# Reshaping a nanobody against an Aliarcobacter winged helix-turn-helix protein

The starting design is a 120-residue nanobody (VHH) modelled against a winged helix-turn-helix domain-containing protein from Aliarcobacter.

Target sequence: MKSKRSKSQKAQIKEWLEDGLEIDFWKAVEYFKCRSLPQRVEELRKEGLKIKTKYEDGTRCATYYLEKEANAK

Starting nanobody: QVQLQESGGGLVQPGGSLRLSCAASGSSIRNYIVGWYRQDPGKGRELVALISTRGNGYYAGSVKGRFTISRDNAKNTVYLEMSSLKPEDTAVYYCNAPPPYSYGSGPSFWGQGTQVTVSS

Structure prediction before any mutation:
């Protein structure tokens, strides 16, 4: 099946974050078939997105979110 | 506080279509991210689709291409258009404003949902 997901993974994750949603590895795989979330986050940070990281209790599974934009809305 | 009510479920044949409605009251839906969830008996709830305040829809892989989520802020309602229905889509469907992916408090309760049954 042809998909646009690989060309748009960064853009889709950006849109998700700008919509006030948090993302972790499992959400990135589920919704965008993205297995490289930390790399996409780093790219987005370099573009100026203020992405915060939090970790769930004792895991290597980071959760990413935007500060302020979600609260403003 | 926003209160959400599901409707539109029913019995359909495989390949059929249904439109679910999530009507809001008590507050305007325009400021809420809304999700449709489904639940088989004895299993946890599965998020099926989300719609953002900006109107962007997000879909679980199992329904992508078959389901469409939309919002009509003037009617204070969120819809789930379901097509190409399969027996595996049989479940109780709920709408909710999902707190786990957003900041601040979310809804603390689930409604009764609306049953979708796809007969084999």
């Amino acid at each position: 099946m042809k998909s646009k997901r690989s060309k748009s993974q960064k853009a889709q994750i950006k849109e998700w974050l700008e919509d006030g949603l948090e993302i972790d590895f499992w959400k990135a795989v589920e919704y965008f078939k993205c297995r490289s979330l930390p790399q996409r986050v780093e790219e987005l940070r370099k573009e100026g997105l203020k992405i915060k990281t939090k970790y769930e209790d004792g895991t290597r599974c980071a959760t990413y979110y935007l500060e302020k934009e979600a609260n403003a809305k | 506080q926003v209160q959400l009510q599901e409707s539109g479920g029913g019995l359909v044949q495989p390949g059929g279509s249904l439109r679910l409605s999530c009507a809001a009251s008590g507050s305007s839906i325009r400021n809420y991210i809304v999700g449709w969830y489904r639940q088989d008996p004895g299993k946890g709830r599965e998020l099926v689709a989300l719609i953002s305040t900006r109107g962007n829809g997000y879909y679980a892989g199992s329904v992508k291409g078959r389901f469409t989520i939309s919002r009509d802020n003037a009617k204070n309602t969120v819809y789930l258009e379901m097509s190409s229905l399969k027996p595996e889509d049989t479940a109780v469907y709920y709408c909710n404003a999902p707190p786990p992916y957003s900041y601040g408090s979310g809804p603390s309760f689930w409604g009764q949902g609306t049953q979708v049954t796809v007969s084999s």

Numbering is sequential along each chain and follows no antibody scheme. The nanobody's CDR2 gathers around target Asp19, which forms hydrogen bonds with binder Ser52, Asn56 and Tyr58. Binder Arg54 makes salt bridges to target Glu18 and Asp19. Tyr58 also lies against a hydrophobic patch of target Trp16, Leu21 and Phe32, part of which binder Ile33 and Leu50 cover too. In CDR3, Tyr101 rests on target Trp16 and Lys27, and Tyr103 on target Glu22 and Tyr65.

All structures and binding outcomes here are computational estimates, and none has been measured. Each variant is compared with its parent, the best design up to that point.

## V34I, P99S and Y103D

Together, V34I, P99S and Y103D are expected to reduce affinity. Binder Val34 and Pro99 have no lasting target contact in the parent, whereas Tyr103 meets target Glu22 and Tyr65. Aspartate removes that ring and could repel Glu22, although the variant cannot be placed reliably enough to check.

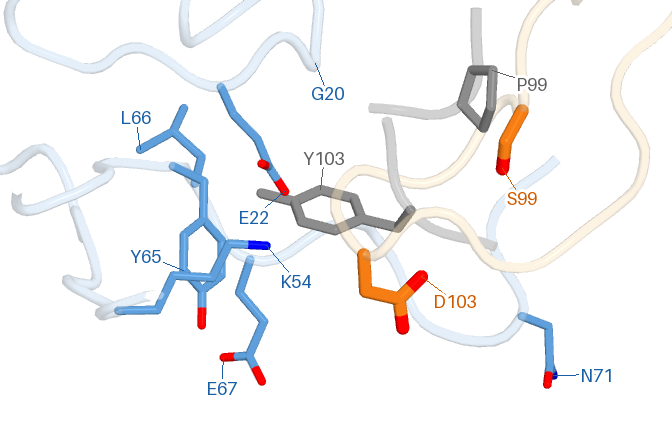
Y103D and P99S, with old side chains in gray, new ones in orange, and target Gly20, Glu22, Lys54, Tyr65, Leu66, Glu67 and Asn71 in blue. The close-ups each come from a single predicted structure, whose polar contacts are dashed; the text follows the consensus of the predictions, so the two can differ.

## S52H, R54N and Y103F

The variant carrying S52H, R54N and Y103F is expected to reduce affinity sharply. Binder Ser52 and Arg54 both engage target Asp19 in the parent. Neutral asparagine cannot replace arginine's salt bridges, and histidine may be too bulky for serine's place. With no dependable pose, these reasons remain inferences.

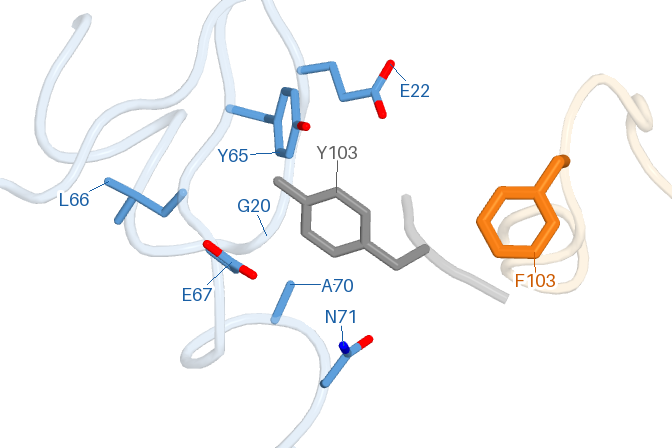
Y103F overlaid on the parent's pose, with target residues including Glu22 and Tyr65.

## Y58F and Y103N

Pairing Y58F with Y103N is expected to reduce affinity. Phenylalanine keeps the ring of binder Tyr58 but lacks the hydroxyl that bonds to target Asp19 and the backbone of Glu15 and Trp16. Asparagine offers less surface to target Tyr65. Either loss could matter, and the variant's position is uncertain.

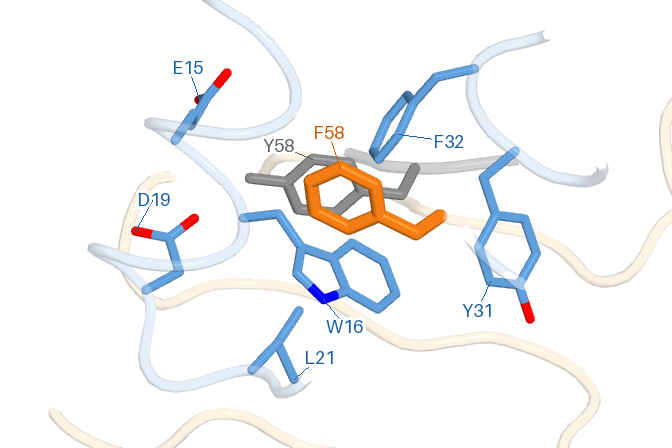
Y58F with target Glu15, Trp16, Asp19, Leu21, Tyr31 and Phe32.

## Y58W, Y59S and Y101F

A large drop in affinity is expected from Y58W, Y59S and Y101F. In the parent, binder Tyr59 only grazes target Tyr31, and Tyr101 bonds to target Glu22 through its backbone, as phenylalanine also could. Tryptophan crowding the site of Tyr58 is therefore a plausible cause, but no trustworthy pose confirms it.

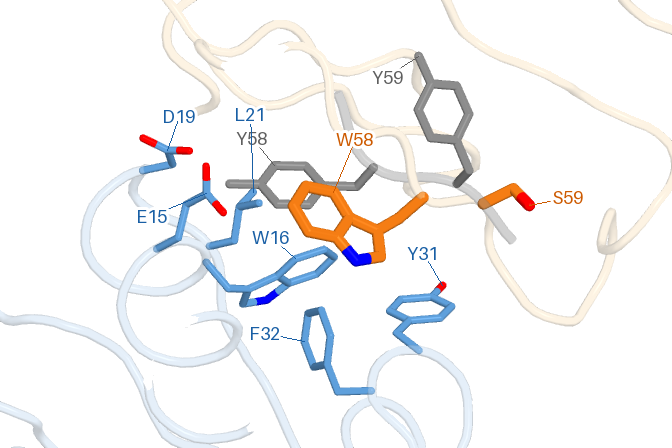
Y58W and Y59S with target residues including Trp16, Asp19 and Tyr31.

## Y58G and Y103W

Y58G with Y103W is expected to reduce affinity greatly. Glycine strips binder position 58 of both the ring that covers the target's hydrophobic patch and the hydroxyl that reaches Asp19. A larger ring at 103 apparently cannot compensate, though the new contacts are unresolved.

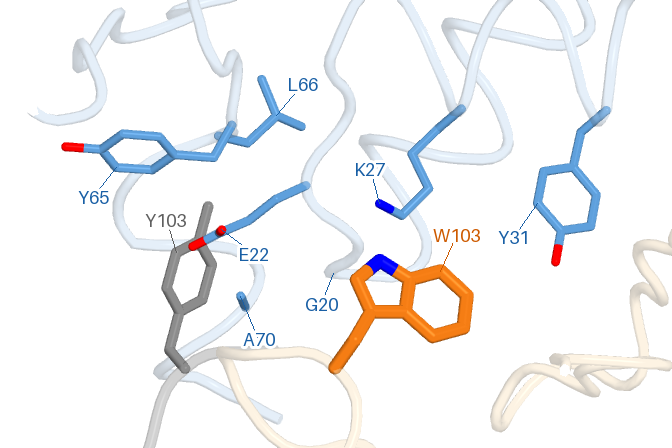
Y103W superimposed on the parent's pose, with target residues including Glu22, Lys27 and Tyr65.

## Y58F, P100T and Y103L

Combining Y58F, P100T and Y103L is expected to reduce affinity. The binder again gives up the Tyr58 hydroxyl and the Tyr103 ring. Pro100 merely brushes target Glu22, but replacing it may loosen CDR3. The model settles on no clear arrangement that could separate these effects.

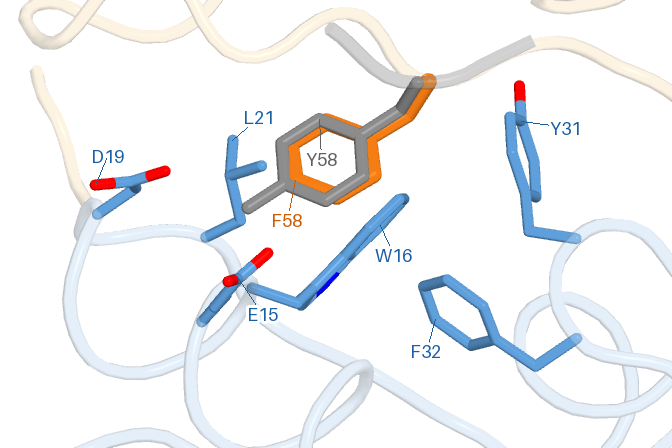
Y58F among target residues including Glu15, Trp16 and Asp19.

## Y58M and Y103K

Affinity is expected to fall steeply with Y58M and Y103K. Methionine is hydrophobic, yet it lacks the flat face and hydroxyl that binder Tyr58 presents to target Trp16 and Asp19. Lysine might seem a good partner for target Glu22, but there is no reliable structure to show such a pairing.

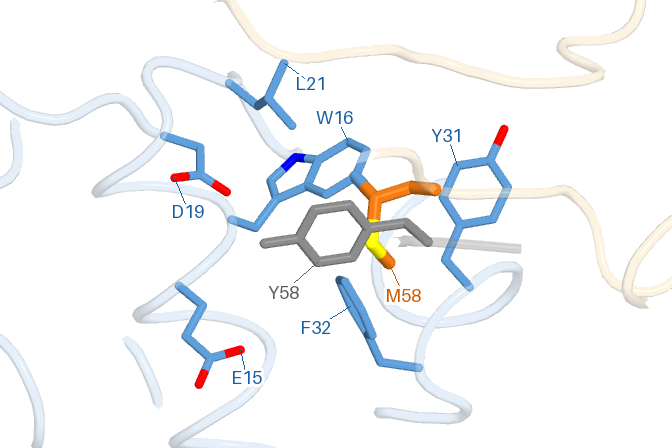
Y58M with target residues including Trp16, Asp19 and Phe32.

## S102T, G104D and S108T

The substitutions S102T, G104D and S108T are expected to enhance affinity. Binder Gly104 has no stable target contact, while the new Asp104 forms a salt bridge with target Lys68. Thr102 skims target Gly20, Leu21 and Glu22, where serine skims only Gly20, and position 108 stays out of steady contact. The added charge pair is the likeliest explanation, although it is not tested alone. This variant becomes the parent.

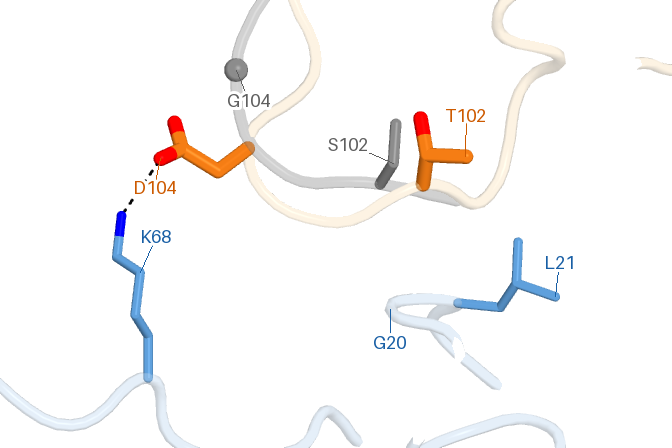
S102T and G104D with target Gly20, Leu21 and Lys68.

## T102Y, Y103D and D104P

Introducing T102Y, Y103D and D104P is expected to reduce affinity severely. Proline cannot keep the salt bridge from binder Asp104 to target Lys68, and aspartate removes the ring that lies against target Tyr65 and Lys68. A bulky residue at 102 may also distort the loop, but the bound arrangement is unclear.

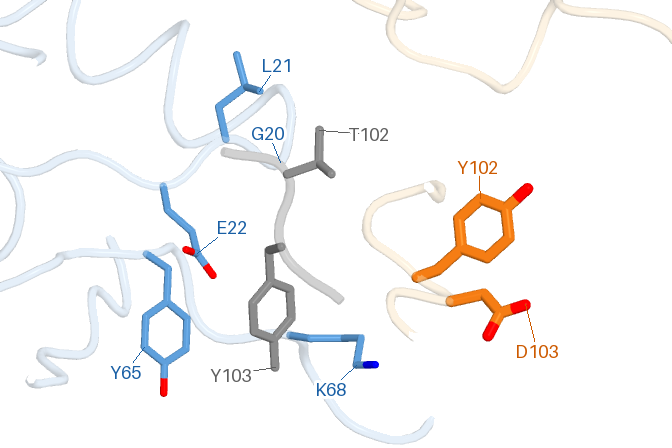
Y103D and T102Y laid onto the parent's pose, with target Gly20, Leu21, Glu22, Tyr65 and Lys68.

## S52R and Y58V

S52R and Y58V together are expected to reduce affinity substantially. Both original binder side chains hydrogen-bond to target Asp19. Arginine has a suitable charge but may be too long for serine's place, and valine has neither tyrosine's reach nor its hydroxyl. The variant yields no convincing pose to test either idea.

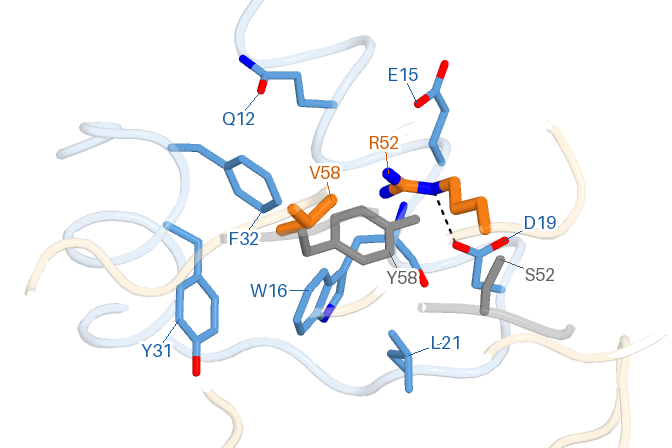
Y58V and S52R with target residues including Glu15, Trp16 and Asp19.

## G57A and P98G

G57A with P98G is expected to enhance affinity greatly. Neither binder position holds a steady target contact before or after, so the effect appears indirect. Binder Tyr101 gains a hydrogen bond to the backbone of target Glu18, along with packing and a backbone-to-backbone bond at Gly20. Binder Asp104 now pairs with target Lys27 and bonds to the backbone of Glu22, despite lying near that residue's negative charge.

Some packing is lost, between binder Tyr58 and target Asp19 and between binder Tyr103 and target Tyr65. Exchanging rigid proline for glycine may let CDR3 settle differently, while alanine may steady CDR2, but their shares cannot be separated. Both substitutions pass into the new parent.

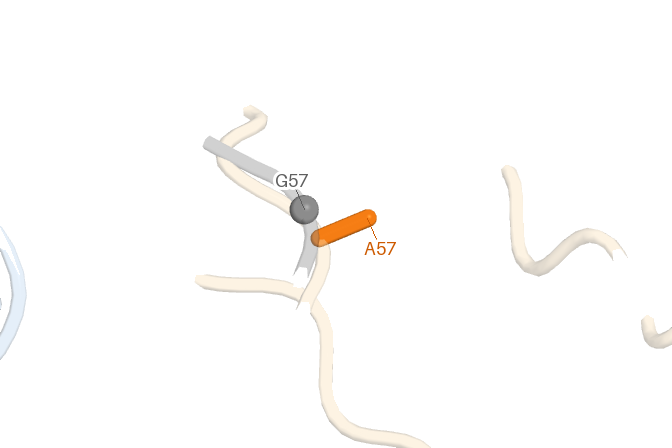
G57A, with no target residue near enough to be drawn.

## R54K, Y58F and D104N

The set R54K, Y58F and D104N is expected to reduce affinity sharply. Binder Lys54 only brushes target Glu18 and Asp19, without arginine's salt bridge. Phe58 still meets target Trp16 and Phe32 but loses the bond to Asp19, and Asn104 loses the bridge to target Lys27. The whole pose shifts, suggesting that even chemically similar replacements can disturb this polar network.

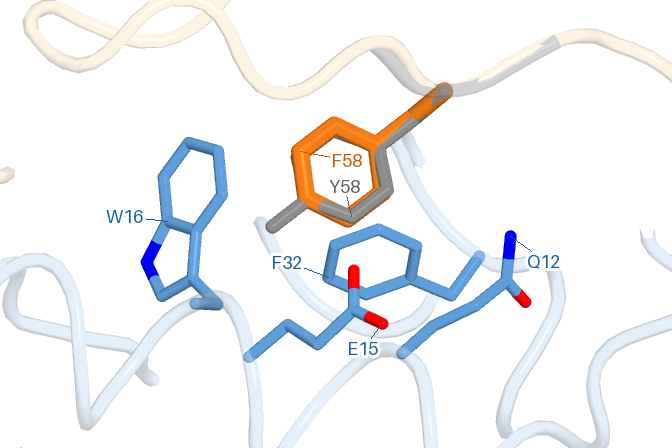
Y58F, with the parent laid onto the new pose, beside target Gln12, Glu15, Trp16 and Phe32.

## I33Y, N56H and S105N

Much lower affinity is expected with I33Y, N56H and S105N. The local contacts explain little: binder Tyr33 still touches target Leu21, His56 keeps a hydrogen bond to target Asp19, and position 105 loses only glancing contacts. The cost may lie elsewhere, since binder Arg54 and Asp104 lose their bonds to the target backbone at Glu15 and Glu22, respectively.

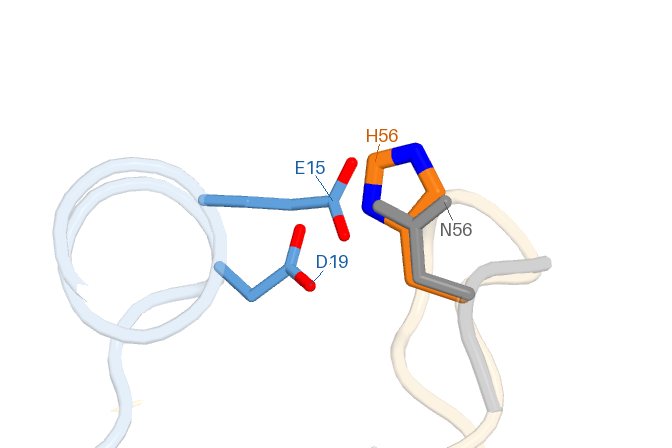
N56H with target Glu15 and Asp19.

## Y101N, Y103V and D104R

Changing CDR3 by Y101N, Y103V and D104R is expected to reduce affinity strongly. Binder Asn101 retains the backbone bond to target Gly20 and contact with Lys68, but loses the Glu18 bond and the packing against Gly20, Leu66 and Glu67. Val103 leaves target Leu21, and Arg104 finds no steady partner. Smaller side chains and a reversed charge near target Lys27 probably weaken the loop's hold.

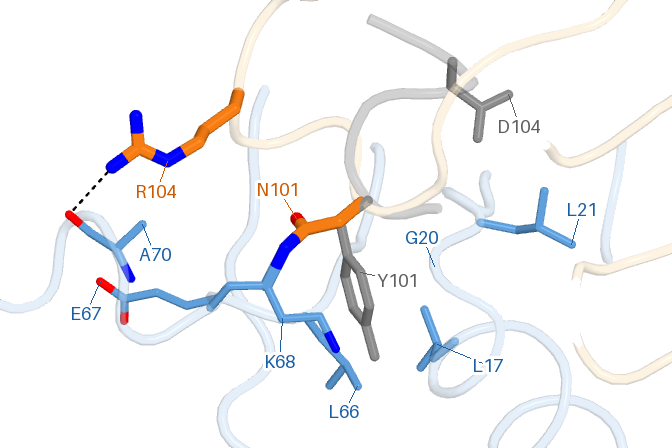
Y101N and D104R with target residues including Gly20, Leu66, Glu67 and Lys68.

## Y58R, Y101P and D104E

With Y58R, Y101P and D104E, a major reduction in affinity is expected. Arginine would bring charge to the hydrophobic patch beneath binder Tyr58. Proline removes the ring and backbone NH of Tyr101, and glutamate lengthens the side chain paired with target Lys27. Any of these could contribute, as the complex is too uncertain to interpret.

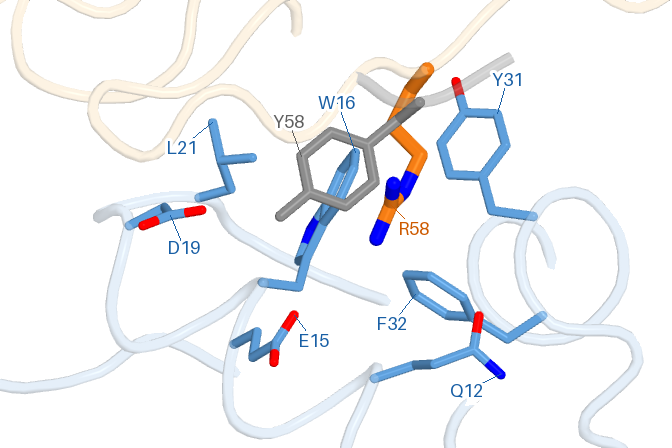
Y58R with target residues including Trp16, Asp19, Leu21 and Phe32.

## Y103D, D104G and S105D

Y103D, D104G and S105D are expected to reduce affinity considerably. None of the new binder residues keeps a stable target contact, so the Tyr103 packing against target Leu21 and the Asp104 bridge to target Lys27 both disappear. Binder Tyr101 also loses its bond to target Glu18. Aspartates on either side seem unable to stand in for one at 104.

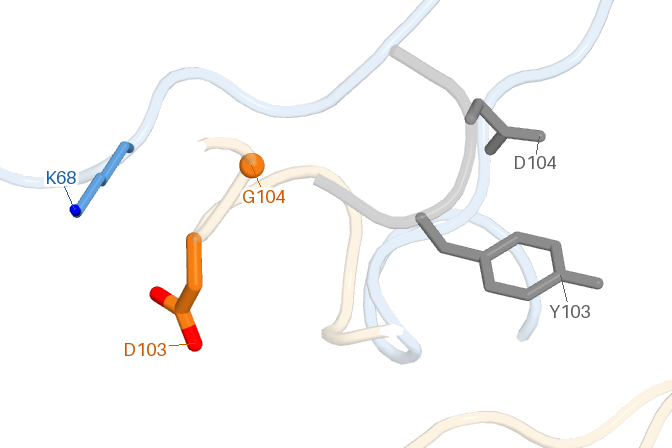
D104G and Y103D, with the parent overlaid on the new pose, alongside target Lys68.

## R54W and Y101A

The pair R54W and Y101A is expected to reduce affinity by a wide margin. Binder Trp54 only grazes target Asp19, giving up the salt bridge and the bond to the Glu15 backbone. Ala101 retains just a faint contact with target Lys68. Even the backbone bond to target Gly20 is gone, which suggests that the side chain at 101 helps position the loop.

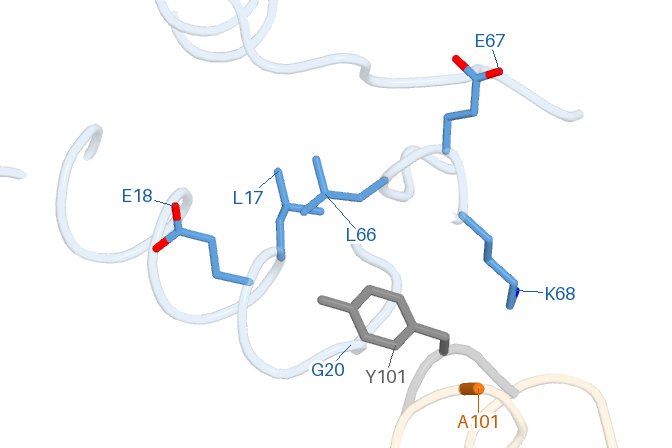
Y101A with target Leu17, Glu18, Gly20, Leu66, Glu67 and Lys68.

## The resulting design

The best design carries G57A, P98G, S102T, G104D and S108T. Its interface is modelled with confidence, and its predicted affinity is far higher than that of the starting nanobody.

Final sequence: QVQLQESGGGLVQPGGSLRLSCAASGSSIRNYIVGWYRQDPGKGRELVALISTRGNAYYAGSVKGRFTISRDNAKNTVYLEMSSLKPEDTAVYYCNAGPPYTYDSGPTFWGQGTQVTVSS

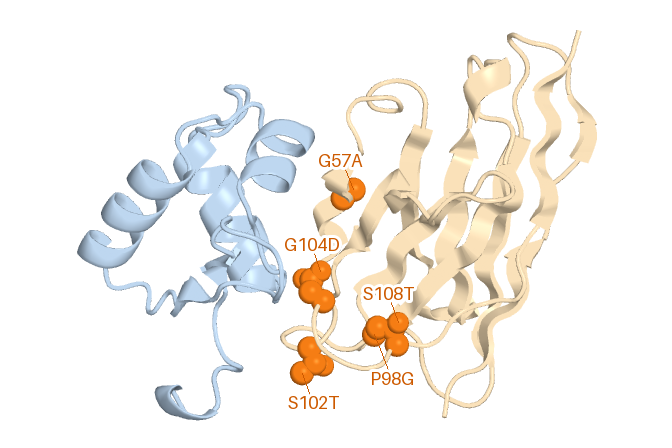
The whole final complex, with the target in pale blue, the binder in pale orange and side chains that differ from the start as orange spheres.

## What this target wants from a binder

The predictions favor a binder that surrounds target Asp19 with polar partners: small Ser52, Asn56, positively charged Arg54 and the hydroxyl of Tyr58. The Tyr58 ring also covers target Trp16, Leu21, Tyr31 and Phe32, supported by hydrophobic Ile33 and Leu50 on the binder.

In CDR3, they favor tyrosine at 101 against target Gly20 and Leu66 to Lys68, tyrosine at 103 against target Leu21, and aspartate at 104 within reach of a target lysine. Binder Ala57 and Gly98 are favored as a pair, probably because they influence how the contacting residues sit.

The predictions argue against replacing the tyrosines at 58, 101 and 103, enlarging the side chains at 52 and 56, or exchanging Arg54 or Asp104, even for close relatives. Every variant with such a change has lower expected affinity, though each carries more than one substitution, so the cost of any single change remains an inference.